The target was an ImmA/IrrE family metallo-endopeptidase from Carnobacterium maltaromaticum. Its site comprised strands and adjoining loops, where hydrophobic side chains lay among charged ones. All structures and binding outcomes described here were computed, not measured.

Target sequence: MFSEVNSLINSLYEKYEDLNPFSLSKKLNIEIKFVPFKDRPYGNVKIIFGEPIIFINMSKENEHFFICAHELYHAIAHKQLRYNYQTNIVAKAKMEIEANLFASHLIMNDYLLKYKTPPNNFLKLQTVYGLSDEMKDFF

Starting minibinder, 68 residues: NLEGLTPKERKALRQKRELRRAVIEALAPILIKIGKTSSEEELRRLDRAQDEVLAEADEQLREIYAAV

Predicted complex (target, then binder):
Amino acid sequence: MFSEVNSLINSLYEKYEDLNPFSLSKKLNIEIKFVPFKDRPYGNVKIIFGEPIIFINMSKENEHFFICAHELYHAIAHKQLRYNYQTNIVAKAKMEIEANLFASHLIMNDYLLKYKTPPNNFLKLQTVYGLSDEMKDFF
Amino acid sequence: NLEGLTPKERKALRQKRELRRAVIEALAPILIKIGKTSSEEELRRLDRAQDEVLAEADEQLREIYAAV
């Protein structure tokens, strides 16, 4: 499944020794802008002159780490020429599932690197990363 | 290779960076409006507005580099 997602995470860590999506975005030269959206969207990626920018919903404070990680996956996948999946409803759904798995696995790996043990429960992750209750389904 | 750039090439690079920032600032309010509406007709109109911003930006970029 998810060997592609785990492979990407492993290669990012090998190269940058960092799994924080904000610092990874900086190291990959991917710009981030916080925008005062209302309820939606949570985030969005645009390509301007061949370079991605990540927009993050400013009002989703408890979700910024996850949202950034989710959108970072889309930005990386675009650079790998996966962008044509956006016109295919099946490929688009697969891409969203992959982005959510990337975000959750990135967080789990970052937690393990920092704390040397798996989290006992989801509340530990919420405390460290600022996750909403709705995000539990991705862990 | 910034040291190998002519004055015209350096000017074009400055103009490209300024244009990119202008595009980002133009897209943000459209995205905000998308977040406020539930109308499919309005969503389609706002999607087209984004495409128009990007298409105009691409044309302006071509003009910037035509002088180089």
């Amino acid at each position: 499944m998810f060997s592609e997602v785990n492979s990407l995470i492993n290669s990012l860590y090998e190269k940058y020794e960092d799994l924080n999506p904000f610092s990874l975005s900086k190291k990959l030269n991917i710009e981030i802008k916080f925008v005062p959206f209302k309820d939606r969207p949570y985030g969005n990626v645009k390509i301007i002159f061949g370079e991605p920018i990540i927009f993050i919903n400013m009002s989703k404070e408890n979700e910024h780490f996850f949202i950034c990680a989710h959108e970072l996956y889309h930005a990386i996948a675009h650079k790998q020429l996966r962008y044509n999946y956006q016109t295919n409803i099946v490929a688009k759904a697969k891409m969203e599932i992959e982005a959510n798995l990337f975000a959750s696995h990135l967080i789990m790996n970052d937690y393990l690197l920092k704390y040397k043990t798996p989290p006992n429960n989801f509340l530990k992750l919420q405390t460290v990363y600022g996750l909403s209750d709705e995000m539990k389904d991705f862990f | 290779n910034l040291e190998g750039l002519t004055p015209k090439e350096r000017k074009a690079l400055r103009q490209k960076r300024e244009l990119r920032r202008a595009v980002i600032e133009a897209l943000a309010p459209i995205l905000i409006k998308i977040g406020k509406t539930s109308s499919e007709e309005e969503l389609r109109r706002l999607d087209r507005a984004q495409d128009e911003v990007l298409a105009e930006a691409d044309e302006q970029l071509r003009e910037i580099y035509a002088a180089v």

The binder's first helix supplied most of the starting interface. Its Arg20 formed a salt bridge with target Glu31 and hydrogen bonds to the target backbone at Ile48, Glu51 and Pro52. Target Phe49 was met by binder Lys16, Leu19 and Arg20, together with Ala57 and Leu61 from the second helix. Each step was compared with the working design, the best obtained up to that point.

The first step changed arginine 20 to tyrosine and leucine 31 to aspartate, and predicted binding deteriorated sharply. No reliable complex was obtained. Loss of the arginine's polar bonds and placement of a charge against target Phe37 and Phe55 were both plausible causes.

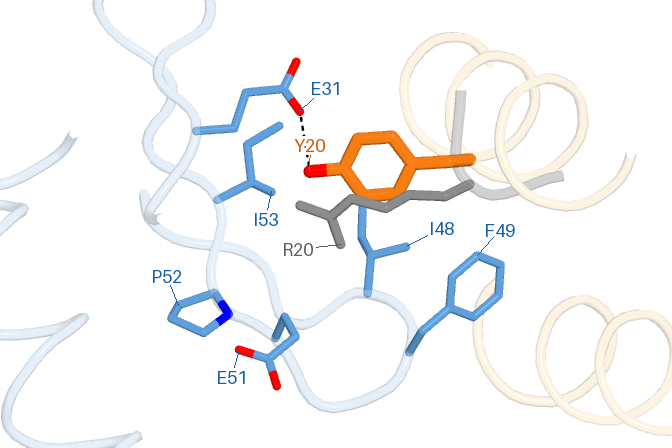
Arginine 20 to tyrosine near target Glu31, Ile48 and Phe49, with the old side chain gray, the new one orange and target residues blue. Dashes in these pictures mark polar contacts in a single prediction; the text follows the consensus of the predictions, so the two can differ.

With lysine 16 changed to tyrosine and isoleucine 32 to arginine, engagement was expected to be severely impaired. The original residues had rested on target Phe49 and on target Val35 and Pro36, respectively. Arginine may have suited the latter nonpolar patch poorly, but the variant's placement was too uncertain to tell.

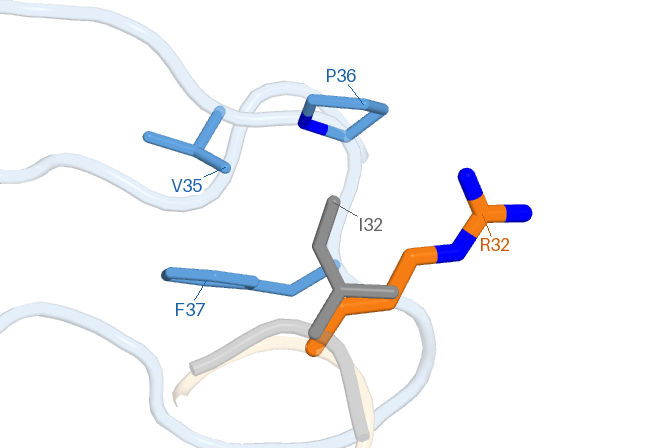
Isoleucine 32 to arginine beside target Val35, Pro36 and Phe37.

After substitution of leucine 31 to phenylalanine and alanine 57 to isoleucine, the modelled binder held the target far less firmly. Both substitutions added bulk against target aromatic rings, Phe37 and Phe55 for the first and Phe49 for the second. Crowding was possible, although no dependable structure showed it.

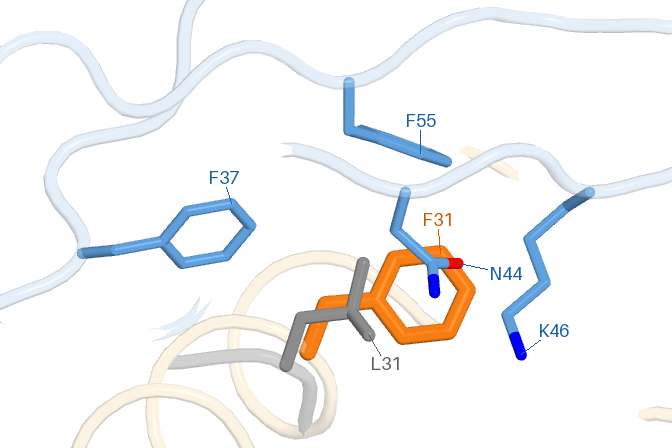
Leucine 31 to phenylalanine, laid onto the earlier design's pose, near target Phe37 and Phe55.

Predicted binding after changing glutamate 25 to aspartate and leucine 31 to serine was far worse than that of the working design. Aspartate might have fallen short of the salt bridge to target Lys33, and serine offered little to cover target Phe37 and Phe55. The binding geometry again remained unresolved.

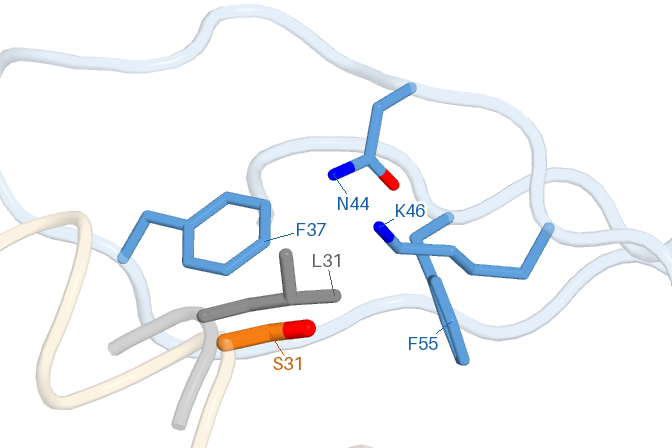
Leucine 31 to serine near target Phe37, Asn44, Lys46 and Phe55.

The arginine 21 to glutamine variant was computed to bind about as tightly as the working design. This first-helix position had lacked a stable contact, and glutamine added a hydrogen bond to target Glu31, perhaps worth little in competition with water. The starting sequence remained the working design.

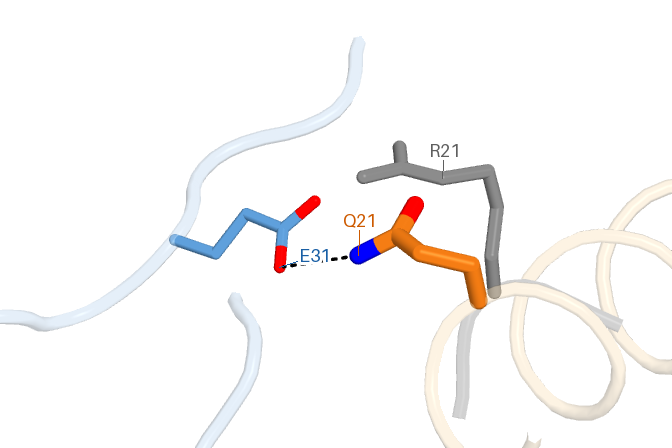
Arginine 21 to glutamine beside target Glu31.

The mutant combining valine 23 to isoleucine with alanine 57 to glycine looked like an improvement in the predictions. Binder Ile23 kept valine's contact with target Ile48 and also reached Phe49, which binder Gly57 now only grazed. Binder Arg20 gained packing against target Ile48. The pair may have fitted this hydrophobic patch better, though neither was tested alone. Both were carried forward.

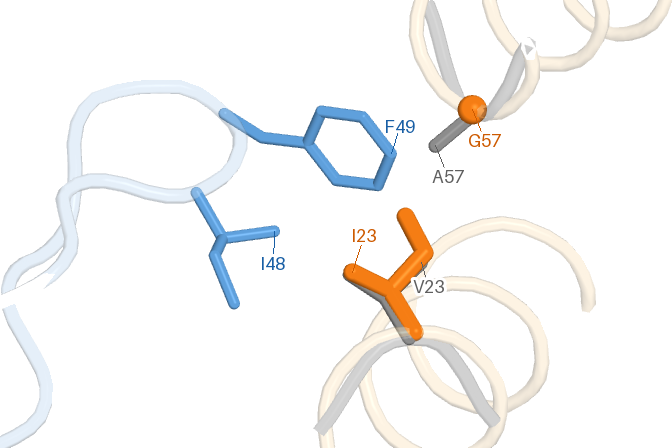
Valine 23 to isoleucine and alanine 57 to glycine around target Ile48 and Phe49.

When leucine 31 was changed to asparagine, predicted binding deteriorated. Asn31 still met target Phe37 but lost Phe55. Binder Leu27 and Ile34 picked up contacts with these rings, while Ile24 lost target Phe55 and Ile32 lost target Val35 and Pro36. This single substitution suggested that a hydrophobic side chain spanning both rings helped seat the helix.

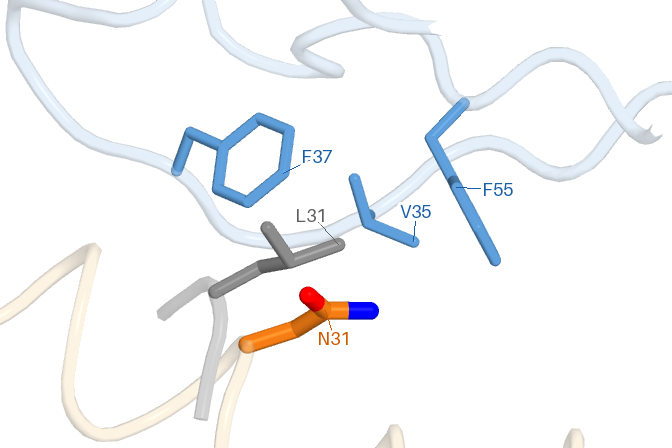
Leucine 31 to asparagine near target Val35, Phe37 and Phe55.

On changing isoleucine 32 to valine and glycine 35 to tryptophan, engagement was expected to be greatly impaired. Val32 exchanged target Val35 for Phe37, and Trp35, late in the first helix, lay against target Phe37, Arg40 and Pro41, where glycine had only skimmed the loop. These contacts did not explain so large a decline.

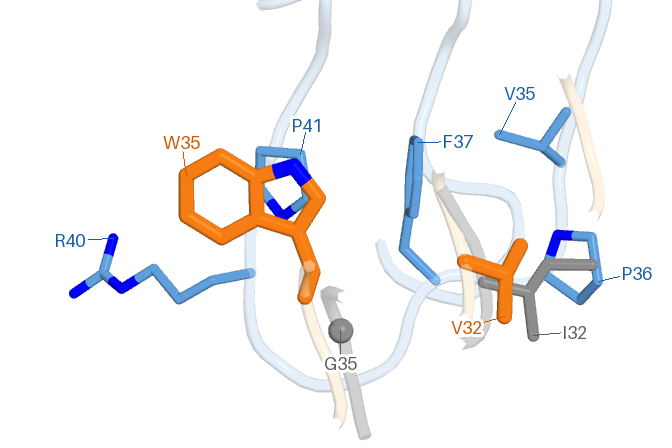
Isoleucine 32 to valine and glycine 35 to tryptophan near target Val35, Phe37 and Arg40.

With arginine 20 changed to methionine, the modelled binder held the target much less firmly. Met20 still contacted target Ile48 and Phe49, but the salt bridge and backbone hydrogen bonds disappeared, and binder Ile24 lost target Ile48 and Ile53. Nonpolar packing apparently could not replace arginine's charged, hydrogen-donating tip.

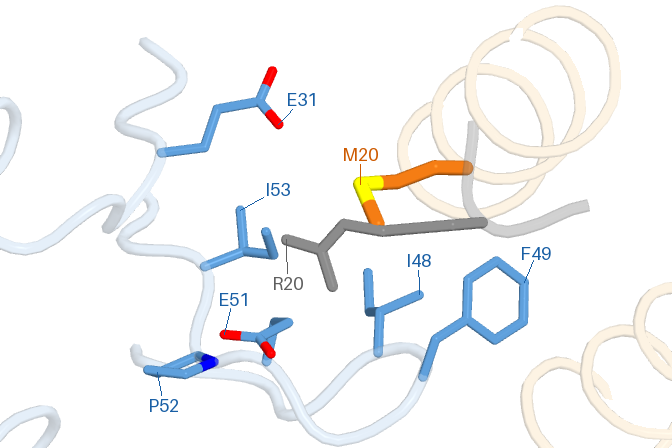
Arginine 20 to methionine near target Glu31, Ile48, Phe49 and Glu51.

Predicted binding after substitution of lysine 36 to glutamate was better than that of the working design. Lys36, at the end of the first helix, had lain against target Lys38. Glu36 made no persistent contact, while binder Ala28 gained one with target Val35. Relief of repulsion between the two lysines was a likely explanation, and the substitution was retained.

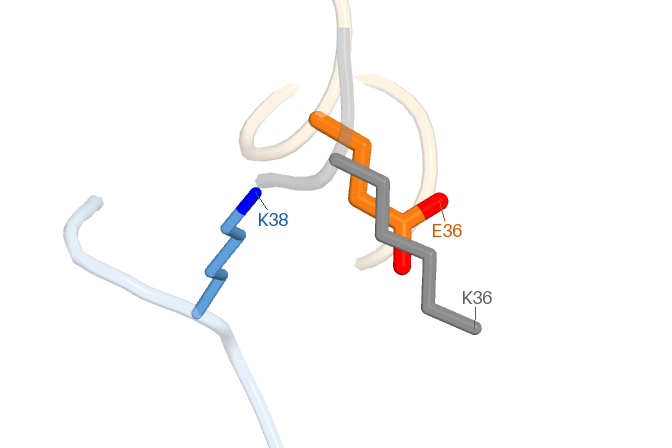
Lysine 36 to glutamate beside target Lys38.

The variant carrying arginine 21 to glutamine and proline 29 to alanine was computed to bind more tightly than the working design. Neither original residue had a stable target contact; Gln21 only brushed target Glu31, and Ala29 still had none. Binder Leu27 gained target Ile48 as Ile24 lost it, and Leu31 reached target Asn44. Removing a proline may have regularized the first helix, but glutamine's earlier neutral result came from a different background, so credit remained uncertain. Both substitutions were kept.

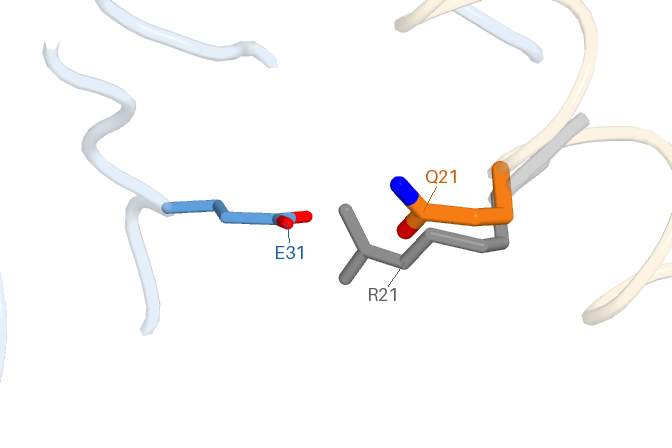
Arginine 21 to glutamine beside target Glu31.

The glutamate 25 to tyrosine mutant looked essentially unchanged in predicted binding. The salt bridge to target Lys33 gave way to packing against the same residue, and binder Ile24 regained target Ile48. An aromatic ring along the lysine may have compensated for the lost charge pair. Glutamate was kept.

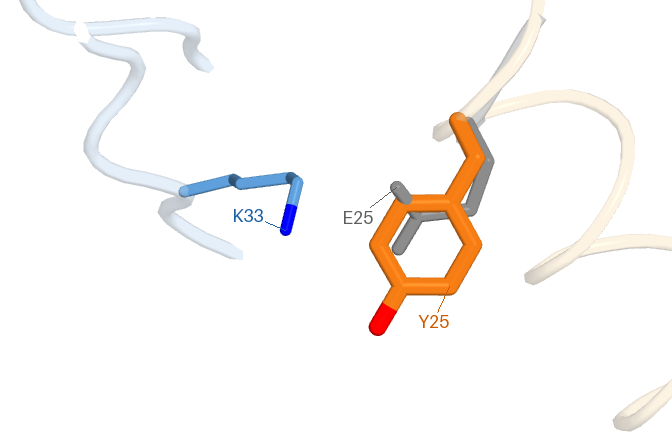
Glutamate 25 to tyrosine beside target Lys33.

For isoleucine 24 to leucine together with glutamate 25 to arginine, predicted binding deteriorated. Leu24 preserved the contacts with target Lys33, Ile53 and Phe55, whereas Arg25 lost the salt bridge and found no lasting partner. Repulsion from target Lys33 was plausible, although leucine's different shape could also have contributed.

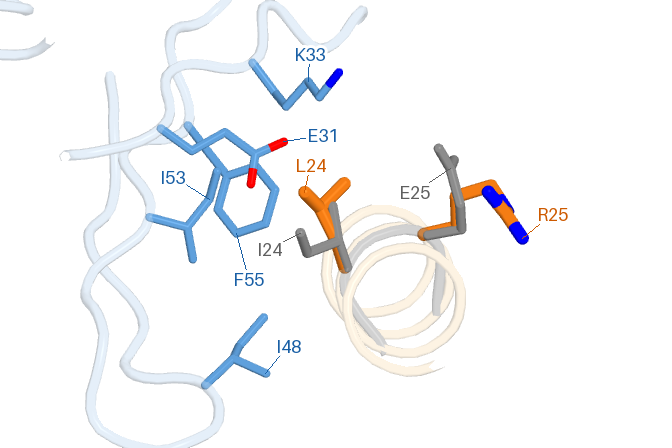
Isoleucine 24 to leucine and glutamate 25 to arginine near target Lys33, Ile53 and Phe55.

Once the binder took on arginine 20 to phenylalanine and alanine 28 to methionine, its engagement was expected to be strongly impaired. Phe20 retained packing with target Ile48 and Phe49 but none of the polar bonds. Met28 extended from target Val35 to Phe55, and binder Glu25 lost its salt bridge. The result was consistent with a need for Arg20, without excluding a cost from Met28.

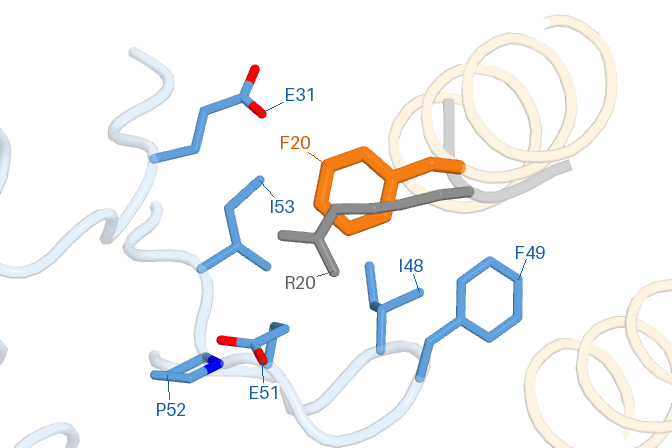
Arginine 20 to phenylalanine near target Glu31, Ile48 and Phe49.

With leucine 19 changed to glutamate and isoleucine 24 to alanine, the modelled binder held the target about as firmly. Glu19 still lay against target Phe49, presumably through its nonpolar stem. Ala24 gave up packing with target Lys33, Ile53 and Phe55 for only glancing contacts, while binder Leu31 gained target Lys46. The contacts did not readily explain this tolerance, and neither substitution was adopted.

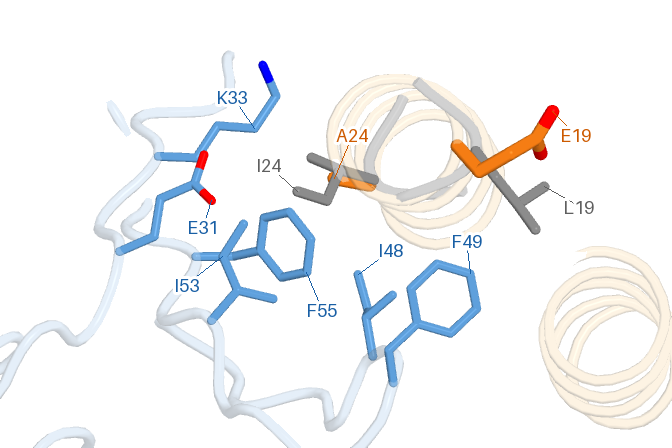
Leucine 19 to glutamate and isoleucine 24 to alanine near target Phe49, Ile53 and Phe55.

Predicted binding after changing aspartate 58 to asparagine was on par with that of the working design. Either side chain on the second helix scarcely reached target Phe49, so its charge probably mattered little. Aspartate stayed.

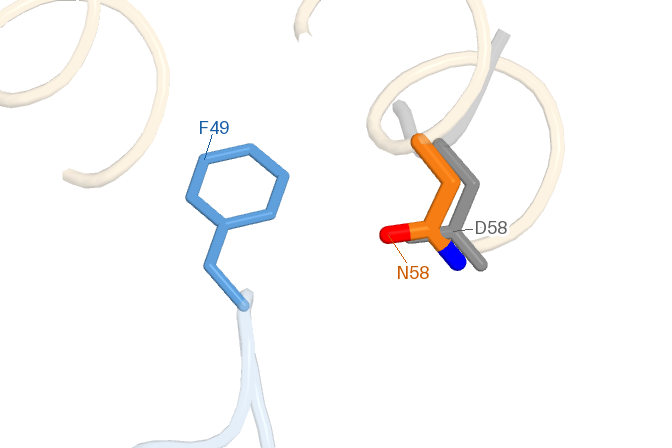
Aspartate 58 to asparagine beside target Phe49.

The arginine 20 to isoleucine variant was computed to bind less tightly than the working design. Ile20 kept only the contact with target Phe49, which binder Lys16 lost, and binder Leu31 parted from target Asn44. The missing polar bonds were again the likely cause.

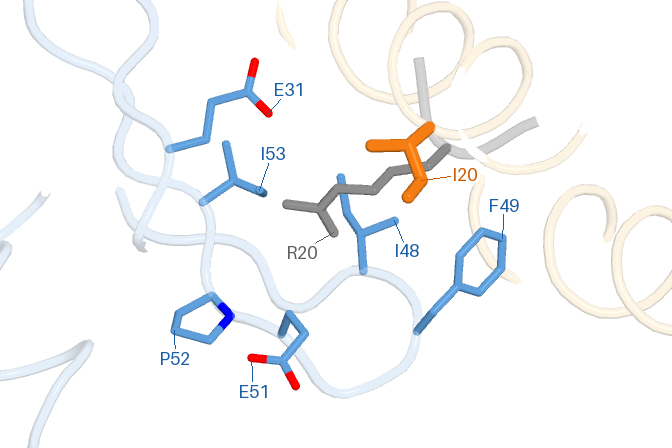
Arginine 20 to isoleucine near target Glu31, Ile48, Phe49 and Pro52.

The best design overall carried arginine 21 to glutamine, valine 23 to isoleucine, proline 29 to alanine, lysine 36 to glutamate and alanine 57 to glycine. It was predicted to bind far better than the start. In its confidently modelled interface, binder Glu36 lay against target Lys38, and binder Ile34 and Thr37 made backbone hydrogen bonds to target Arg40.

Final sequence: NLEGLTPKERKALRQKRELRQAIIEALAAILIKIGETSSEEELRRLDRAQDEVLAEGDEQLREIYAAV

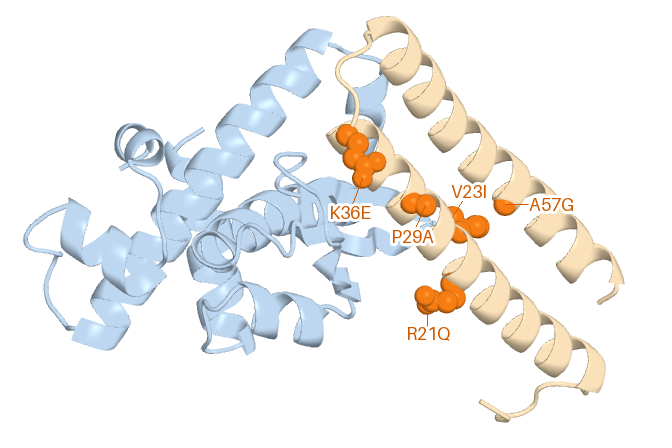
The final complex, with the target pale blue, the binder pale orange and side chains that differ from the start as orange spheres.

Against this target, the predictions most clearly favored arginine at binder position 20, pairing with target Glu31 and bonding to the nearby backbone. They also favored leucine at 31 across target Phe37 and Phe55, and isoleucine at 23 combined with glycine at 57 around target Ile48 and Phe49. Glutamate was preferred to lysine at 36, near target Lys38, and glutamine at 21 with alanine at 29 was favored as a pair. Binder position 25 accepted glutamate or tyrosine against target Lys33, while 19, 24 and 58 showed some tolerance. The predictions argued against hydrophobic replacements for Arg20 and polar replacements for Leu31. Less certainly, because they appeared only in paired substitutions, they disfavored arginine at 25, replacement of Ile32, and added bulk at 31, 35 or 57.